The target was a DUF4325 domain-containing protein from Bacteroidota.

Target sequence: MIHLKVKDVIGTNLAVSTENGEKVYKEIEKNLNQGETVILDFYDISLIITAFLNAAIGSLFRDQKYTTKFLNENVLLKNIDSSDTQLFIEVINRAKEYFANKDFIDKNNQDSIYGKD

Starting antibody Fv, numbered sequentially along each chain: VH: DVQLQESGPSLVKPSQTLSLTCSVTGDSIKDDLWSWIRKFPGNRLEYMGYVIEGGVTKYNPSLKSRISITRDTSKNQYYLDLNSVTTEDTATYYCANLAKNYWGQGTLVTVSA VL: DIVLTQSPATLSVTPGNSVSLSCRASQSIRTNLHWYQQKSHESPRLLIKFASTLESGIPSRFSGSGSGTDFTLSINSVETEDFGMYFCQQFFTKLATFGGGTKLEIK

Predicted starting complex, target first:
Amino acid sequence: MIHLKVKDVIGTNLAVSTENGEKVYKEIEKNLNQGETVILDFYDISLIITAFLNAAIGSLFRDQKYTTKFLNENVLLKNIDSSDTQLFIEVINRAKEYFANKDFIDKNNQDSIYGKD
Amino acid sequence: DVQLQESGPSLVKPSQTLSLTCSVTGDSIKDDLWSWIRKFPGNRLEYMGYVIEGGVTKYNPSLKSRISITRDTSKNQYYLDLNSVTTEDTATYYCANLAKNYWGQGTLVTVSA
Amino acid sequence: DIVLTQSPATLSVTPGNSVSLSCRASQSIRTNLHWYQQKSHESPRLLIKFASTLESGIPSRFSGSGSGTDFTLSINSVETEDFGMYFCQQFFTKLATFGGGTKLEIK
């Protein structure tokens, strides 16, 4: 189990850029590929925006290397301020919806995607 | 190589609006946090405010809604408007990105009758 | 709003001696305190982030310590290039603030 402090990975308390989100994504992926469970710790992060979370976390769901179940069990989020909780939920749900919609589009207007997750 | 460059008038009359432009090259302003900061003649720094994605802003309460920070992502520029200036607004104005530690060189604006 | 109070306002030192600069926050900001240097006609230069982490390219004679409300910047063996203004800065809340500054000058 590896503890990643976001502020240490990005060198700032401001999680406000795609570039810094990609740094976090790369650290998560590196440790998952080594068989580690990752604790992603937002301690001392004072501002978080959608662009950062899409790059850092949304990308894990979109790159199709991992199931949702695997990510839920192996990427643990800690110290998220209550004011940011909805932003995390929205980013993750949108990333999951993109994956489902991609399957629907690839099947070329066949059947509902409601049973796929 | 990222560069921030302030531009605008060096002299503004009291009661007018001070308007400055920050031109950013080498990085996009579409995300990240883009700030205005000023240094008074007594060498005190004041954080004025920022703009982030979506055009969302946060301002120093001491500026009491006199301040507006906007951006134009197609020109890769962001702007400062400070309304109803007085001689106490005489300062060197900096554009900055505190998350990545980028600073412009600063521009002195004098407010004088 | 978080107020940062720096002391002393002015510090006179002979090159080669060591100094410490103080910054006090009006409420706990944990370790979310950053230090800048500003010389005449230059933009601020980041020295220390998160109270104690030295920024890349900054000489090791600079160091920072503290947490909560009380923070210190130390300069071991001050060099002539170190004279200028020093500011503490926080961005723990949704809006950054700066301290009033300490002027480091030659004795």

All structures and binding effects described here were predicted by computation, and none was measured.

The first step was L:p.Phe91Trp (L: and H: mark the binder's light and heavy chains; target residues have no prefix). The phenylalanine lay against Leu14, and its backbone hydrogen-bonded to Asn13 and Ser46. Against the starting design, the edit was predicted to give a better binder, which became the reference. Tryptophan kept these contacts, although L:Lys94 lost a hydrogen bond to Ser46. The larger ring may have covered Leu14 more fully.

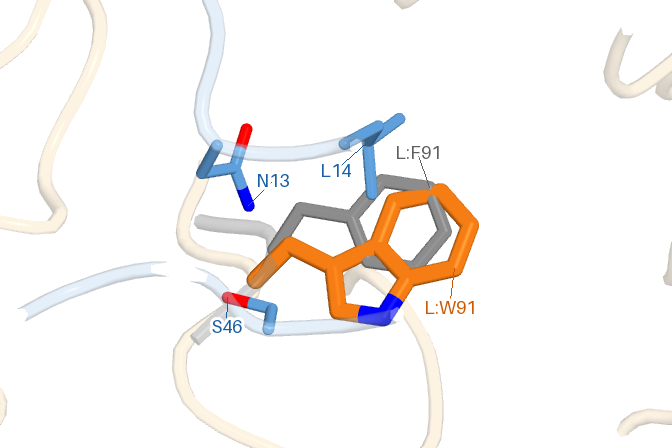
L:p.Phe91Trp, with the old side chain in gray, the new one in orange and target residues Asn13, Leu14 and Ser46 in blue. Dashes in these pictures mark polar contacts in a single prediction; the text follows the consensus of the predictions, so the two can differ.

L:p.Arg30Gly removed a side chain that rested on Tyr43 and formed a salt bridge with Asp44. The substitution was roughly neutral for predicted affinity, and the reference stood. Glycine made no lasting contact, but the binder shifted and H:Asp31 found new partners in Thr50, Ala51 and Asn54, perhaps offsetting the loss.

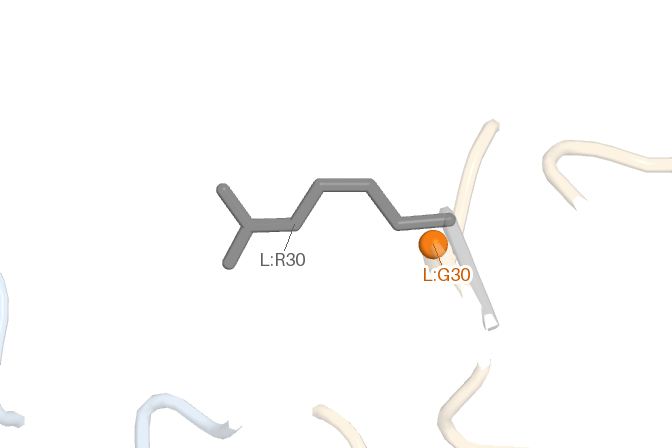
L:p.Arg30Gly, with the old binder overlaid on the new pose.

The next step combined L:p.Asn32Phe with the reversion L:p.Trp91Phe. The asparagine grazed Asn13, Asp44 and Ser46, while the tryptophan covered Leu14. With these edits the modelled interaction was undermined, and neither was kept. L:Phe32 lay against Lys7, Asn13 and Asp44, and L:Phe91 lacked the backbone bond to Ser46. A nonpolar ring among polar groups may have been costly, but giving up the tryptophan could also explain the decline.

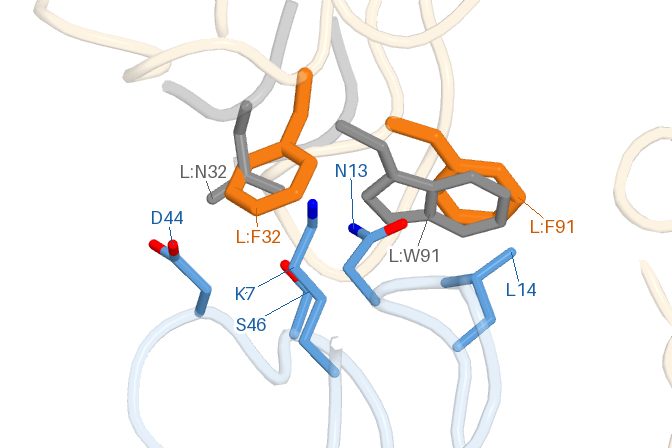
L:p.Asn32Phe and L:p.Trp91Phe with target Lys7, Asn13, Leu14, Asp44 and Ser46.

H:p.Asp31Phe replaced an aspartate that touched Ser17 and hydrogen-bonded to both the backbone and side chain of Thr18. For this edit, computed binding was lower. The ring settled against Ala51, a nonpolar contact that apparently could not repay the lost hydrogen bonds.

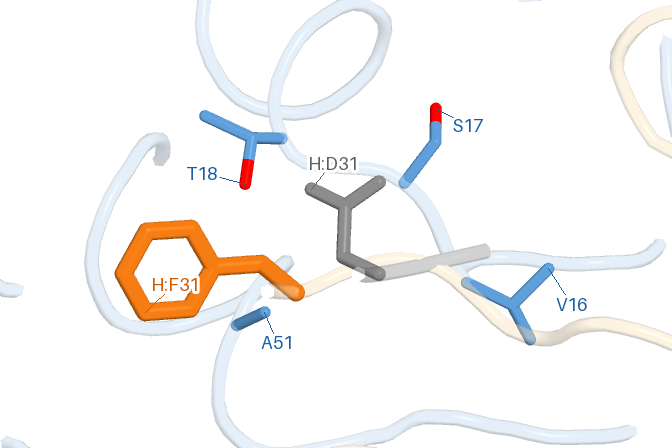
H:p.Asp31Phe with target Val16, Ser17, Thr18 and Ala51.

L:p.Thr31Ile and L:p.Lys49Glu came together. The threonine hydrogen-bonded to Asp44, and the framework lysine to the backbone of Gly11. The predicted verdict on this variant was detrimental. In a shifted pose, isoleucine only brushed Gly11 and glutamate had no stable partner. Neither new side chain could donate a hydrogen bond, a plausible cause, though their shares could not be separated.

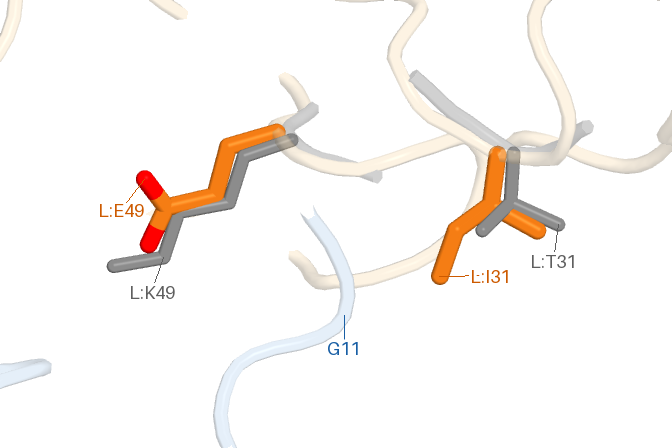
L:p.Thr31Ile and L:p.Lys49Glu with target Gly11, the old binder overlaid on the new pose.

H:p.Lys100Thr altered a CDR-H3 lysine that formed a salt bridge with Glu19. Against the reference, it was predicted to leave binding essentially unchanged, and it was not adopted. Threonine did not engage the target. The bridge was probably worth little, as is common when water competes for both charges.

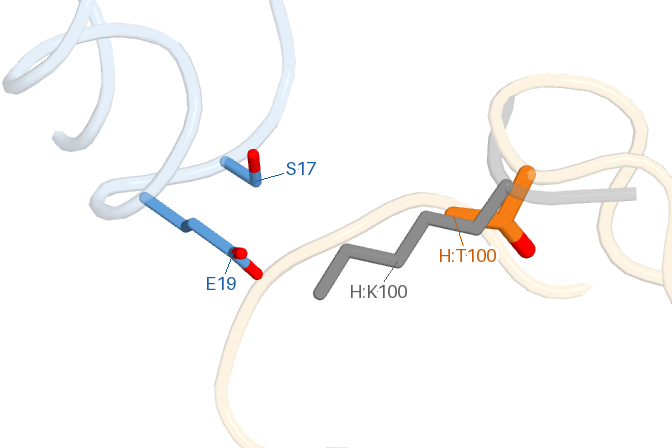
H:p.Lys100Thr with target Ser17 and Glu19.

H:p.Leu33Trp enlarged a CDR-H1 residue that sat against Val16. The substitution greatly reduced predicted affinity. The binder could not be placed reliably, so its new contacts remained unknown. One possibility was that a space suited to leucine could not hold an indole ring.

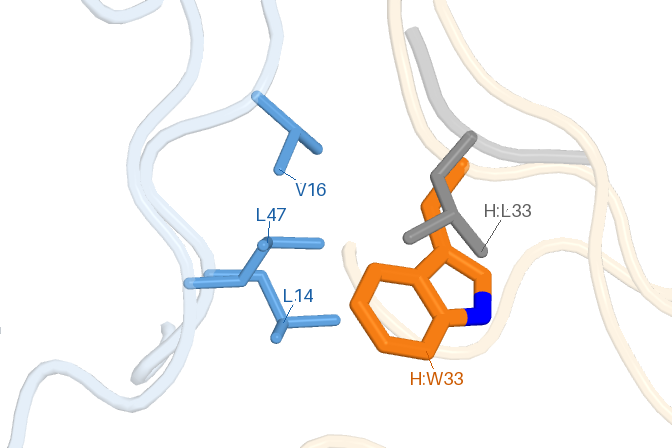
H:p.Leu33Trp with target Leu14, Val16 and Leu47.

H:p.Asp32Asn neutralized a residue that touched Ser17 and shared a backbone-to-backbone hydrogen bond with Val16. Owing to this edit, the modelled interaction was reinforced, and the variant became the reference. Asparagine kept the backbone bond but left Ser17. Elsewhere, L:Arg30 gained a hydrogen bond to Tyr43 and L:Asn32 to Lys7, while the H:Lys100 salt bridge lapsed. H:Asp27 no longer lay close to the like-charged Glu19, suggesting that a less acidic loop sat more comfortably beside this part of the target.

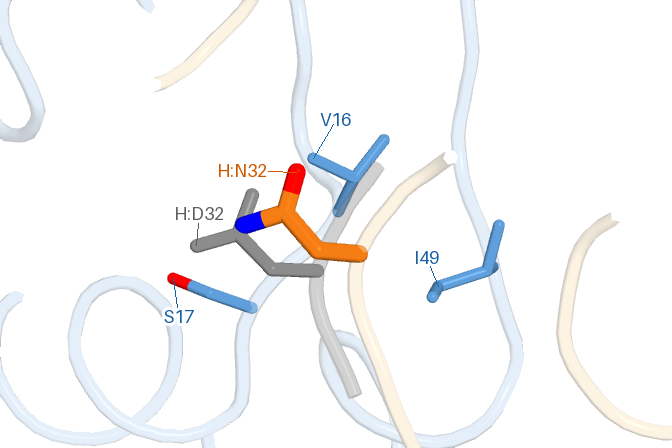
H:p.Asp32Asn with target Val16, Ser17 and Ile49.

H:p.Asp31Val replaced the neighboring aspartate, still hydrogen-bonded to the Thr18 backbone. For this edit, predicted binding was much lower. Valine leaned on Ala51, as phenylalanine had, and H:Glu53 lost its hold on Ile49 and Thr50. The decline with both small and large hydrophobic residues pointed to a need for a hydrogen-bond acceptor.

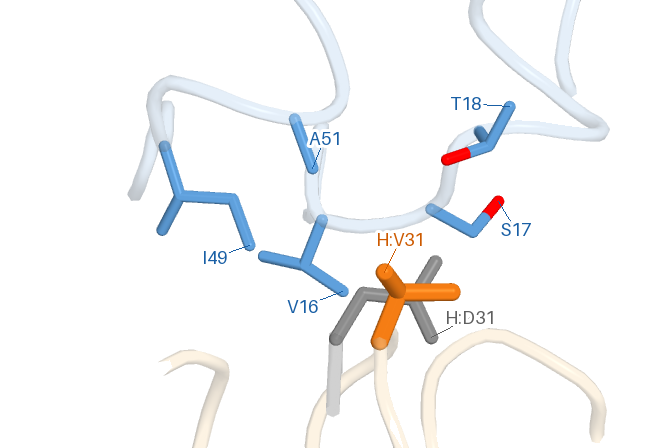
H:p.Asp31Val with target Val16, Ser17, Thr18, Ile49 and Ala51.

H:p.Leu98Phe and H:p.Asn101Asp changed two CDR-H3 residues that had no persistent contact with the target. The computed verdict was beneficial, and both edits entered the reference. Phenylalanine just reached Thr12 and Leu14, while aspartate remained out of contact. H:Ala99 regained its contact with Leu14, H:Lys100 its bridge to Glu19, and L:Thr31 its bond to Asp44. The gain may have come indirectly, through a better-seated loop, and could not be assigned to either edit alone.

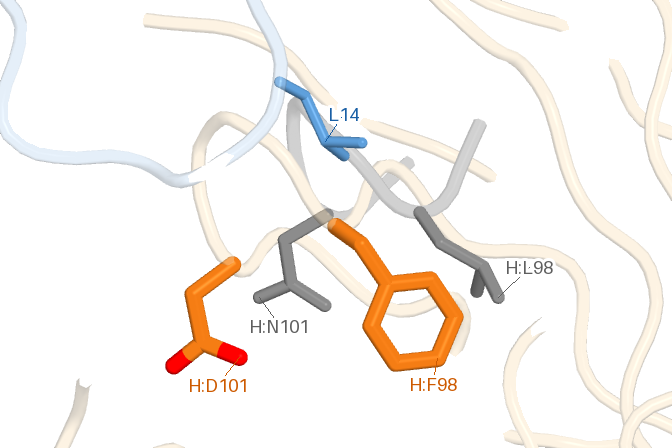
H:p.Leu98Phe and H:p.Asn101Asp with target Leu14.

In the following step, H:p.Tyr50Glu replaced a CDR-H2 ring that lay against Leu47. Relative to the reference, it was predicted to make a far poorer binder. Glutamate found no stable contact, presumably because a charged group was a poor substitute for an aromatic face beside a leucine.

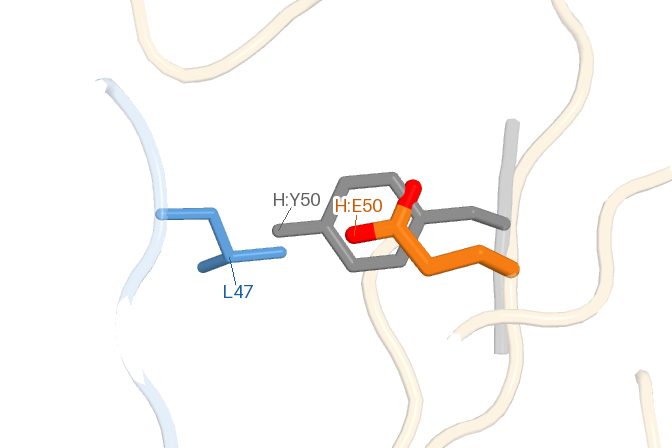
H:p.Tyr50Glu with target Leu47.

H:p.Tyr50Ile exchanged the same partner of Leu47 for an aliphatic side chain. The substitution sharply reduced computed affinity. Isoleucine still met Leu47, but the binder took a different pose. Hydrophobicity alone thus seemed insufficient, and the reach or flat shape of tyrosine probably mattered.

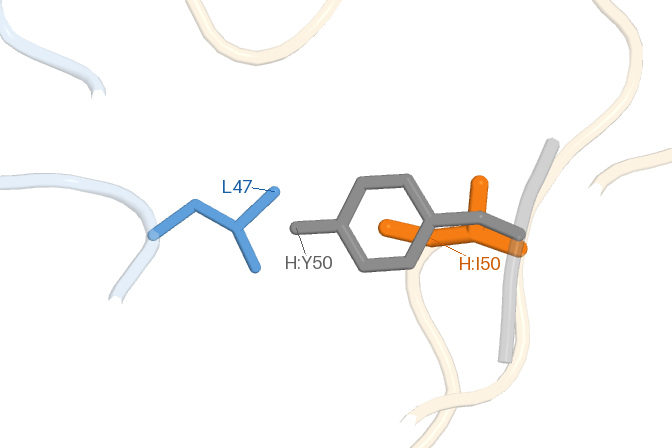
H:p.Tyr50Ile with target Leu47, the old binder overlaid on the new pose.

L:p.Phe50Leu removed a CDR-L2 ring that spanned Lys7, Thr12, Asn13 and Asp44. With this edit, the predicted interaction was severely undermined. Leucine kept the other partners but missed Asp44, and the bond from L:Thr31 to Asp44 and the H:Lys100 salt bridge also disappeared. The broad ring may have braced the polar contacts around it.

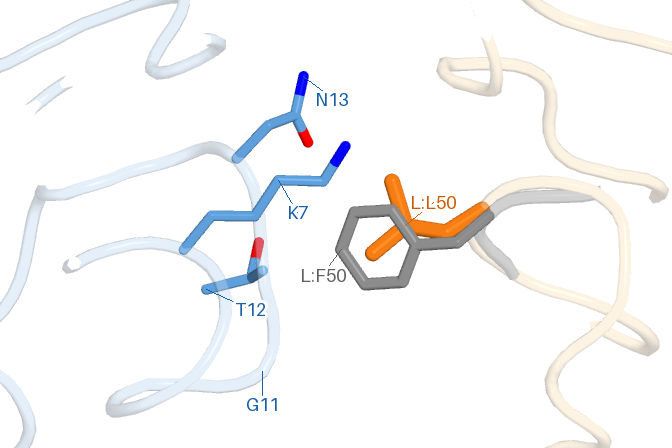
L:p.Phe50Leu with target Lys7, Gly11, Thr12 and Asn13, the old binder overlaid on the new pose.

H:p.Glu53Asp shortened a side chain that ran along Ile49 and hydrogen-bonded to the Thr50 backbone. For this edit, modelled binding was far lower. Aspartate bonded to the Thr50 side chain instead, the pose shifted, and H:Asp31 lost its bonds to Thr18. Since the charge was unchanged, reach was the likely requirement.

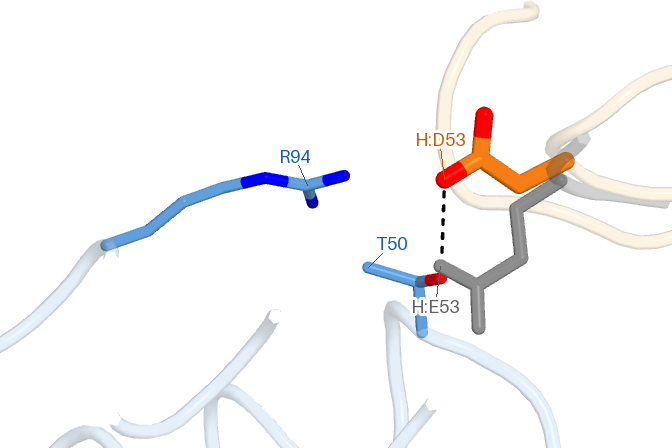
H:p.Glu53Asp with target Thr50 and Arg94, the old binder overlaid on the new pose.

L:p.Arg30Ile replaced the arginine resting on Tyr43. The predicted verdict was strongly detrimental. The binder adopted a different pose, in which isoleucine scarcely reached Lys7. Glycine had been tolerated in an earlier reference, so the branched, nonpolar replacement or the changed background probably mattered more than the loss of arginine itself.

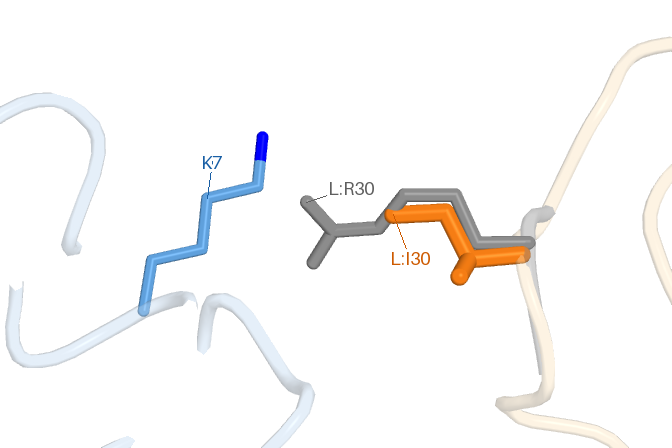
L:p.Arg30Ile with target Lys7, the old binder overlaid on the new pose.

L:p.Thr31Leu removed the hydroxyl that hydrogen-bonded to Asp44. Against the reference, it was predicted to leave a much poorer binder. Leucine held no lasting contact, and the pose changed. A small hydrogen-bond donor appeared to suit this acidic site, consistent with the earlier paired step that placed isoleucine here.

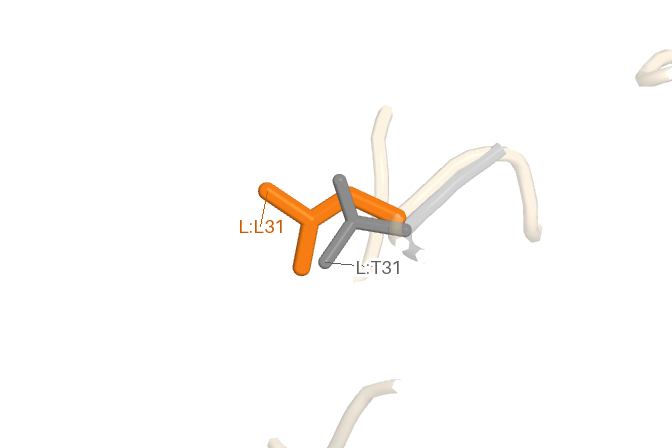
L:p.Thr31Leu, with the old binder overlaid on the new pose.

The best design overall carried L:p.Phe91Trp, H:p.Asp32Asn, H:p.Leu98Phe and H:p.Asn101Asp. It was predicted to bind far better than the starting Fv, and its interface was modelled with confidence.

Final design: VH: DVQLQESGPSLVKPSQTLSLTCSVTGDSIKDNLWSWIRKFPGNRLEYMGYVIEGGVTKYNPSLKSRISITRDTSKNQYYLDLNSVTTEDTATYYCANFAKDYWGQGTLVTVSA VL: DIVLTQSPATLSVTPGNSVSLSCRASQSIRTNLHWYQQKSHESPRLLIKFASTLESGIPSRFSGSGSGTDFTLSINSVETEDFGMYFCQQWFTKLATFGGGTKLEIK

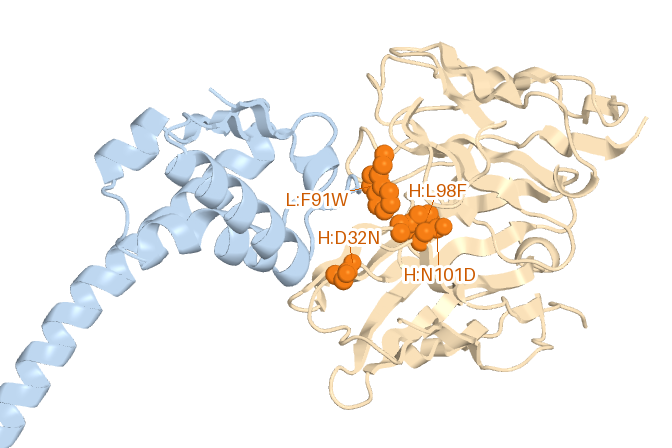
The whole final complex, with the target in pale blue, the binder in pale orange and side chains that differ from the start as orange spheres.

For this target, the predictions favored broad aromatic side chains at the main packing sites: H:Tyr50 on Leu47, L:Trp91 on Leu14 and Ser46, and L:Phe50 across Lys7, Thr12, Asn13 and Asp44. They also favored well-placed polar groups, namely an acceptor at H:Asp31 for Thr18, the full length of H:Glu53 for the Thr50 backbone, and a small donor at L:Thr31 for Asp44. Beside Val16 they preferred neutral H:Asn32 and moderately sized H:Leu33, and in CDR-H3 they preferred H:Phe98 and H:Asp101 as a pair. The salt bridges of H:Lys100 and L:Arg30 appeared dispensable where tested. The predictions argued against trading the rings for smaller or charged groups, shortening H:Glu53, putting tryptophan at H:Leu33, or placing hydrophobic side chains at H:Asp31, L:Arg30 or L:Thr31.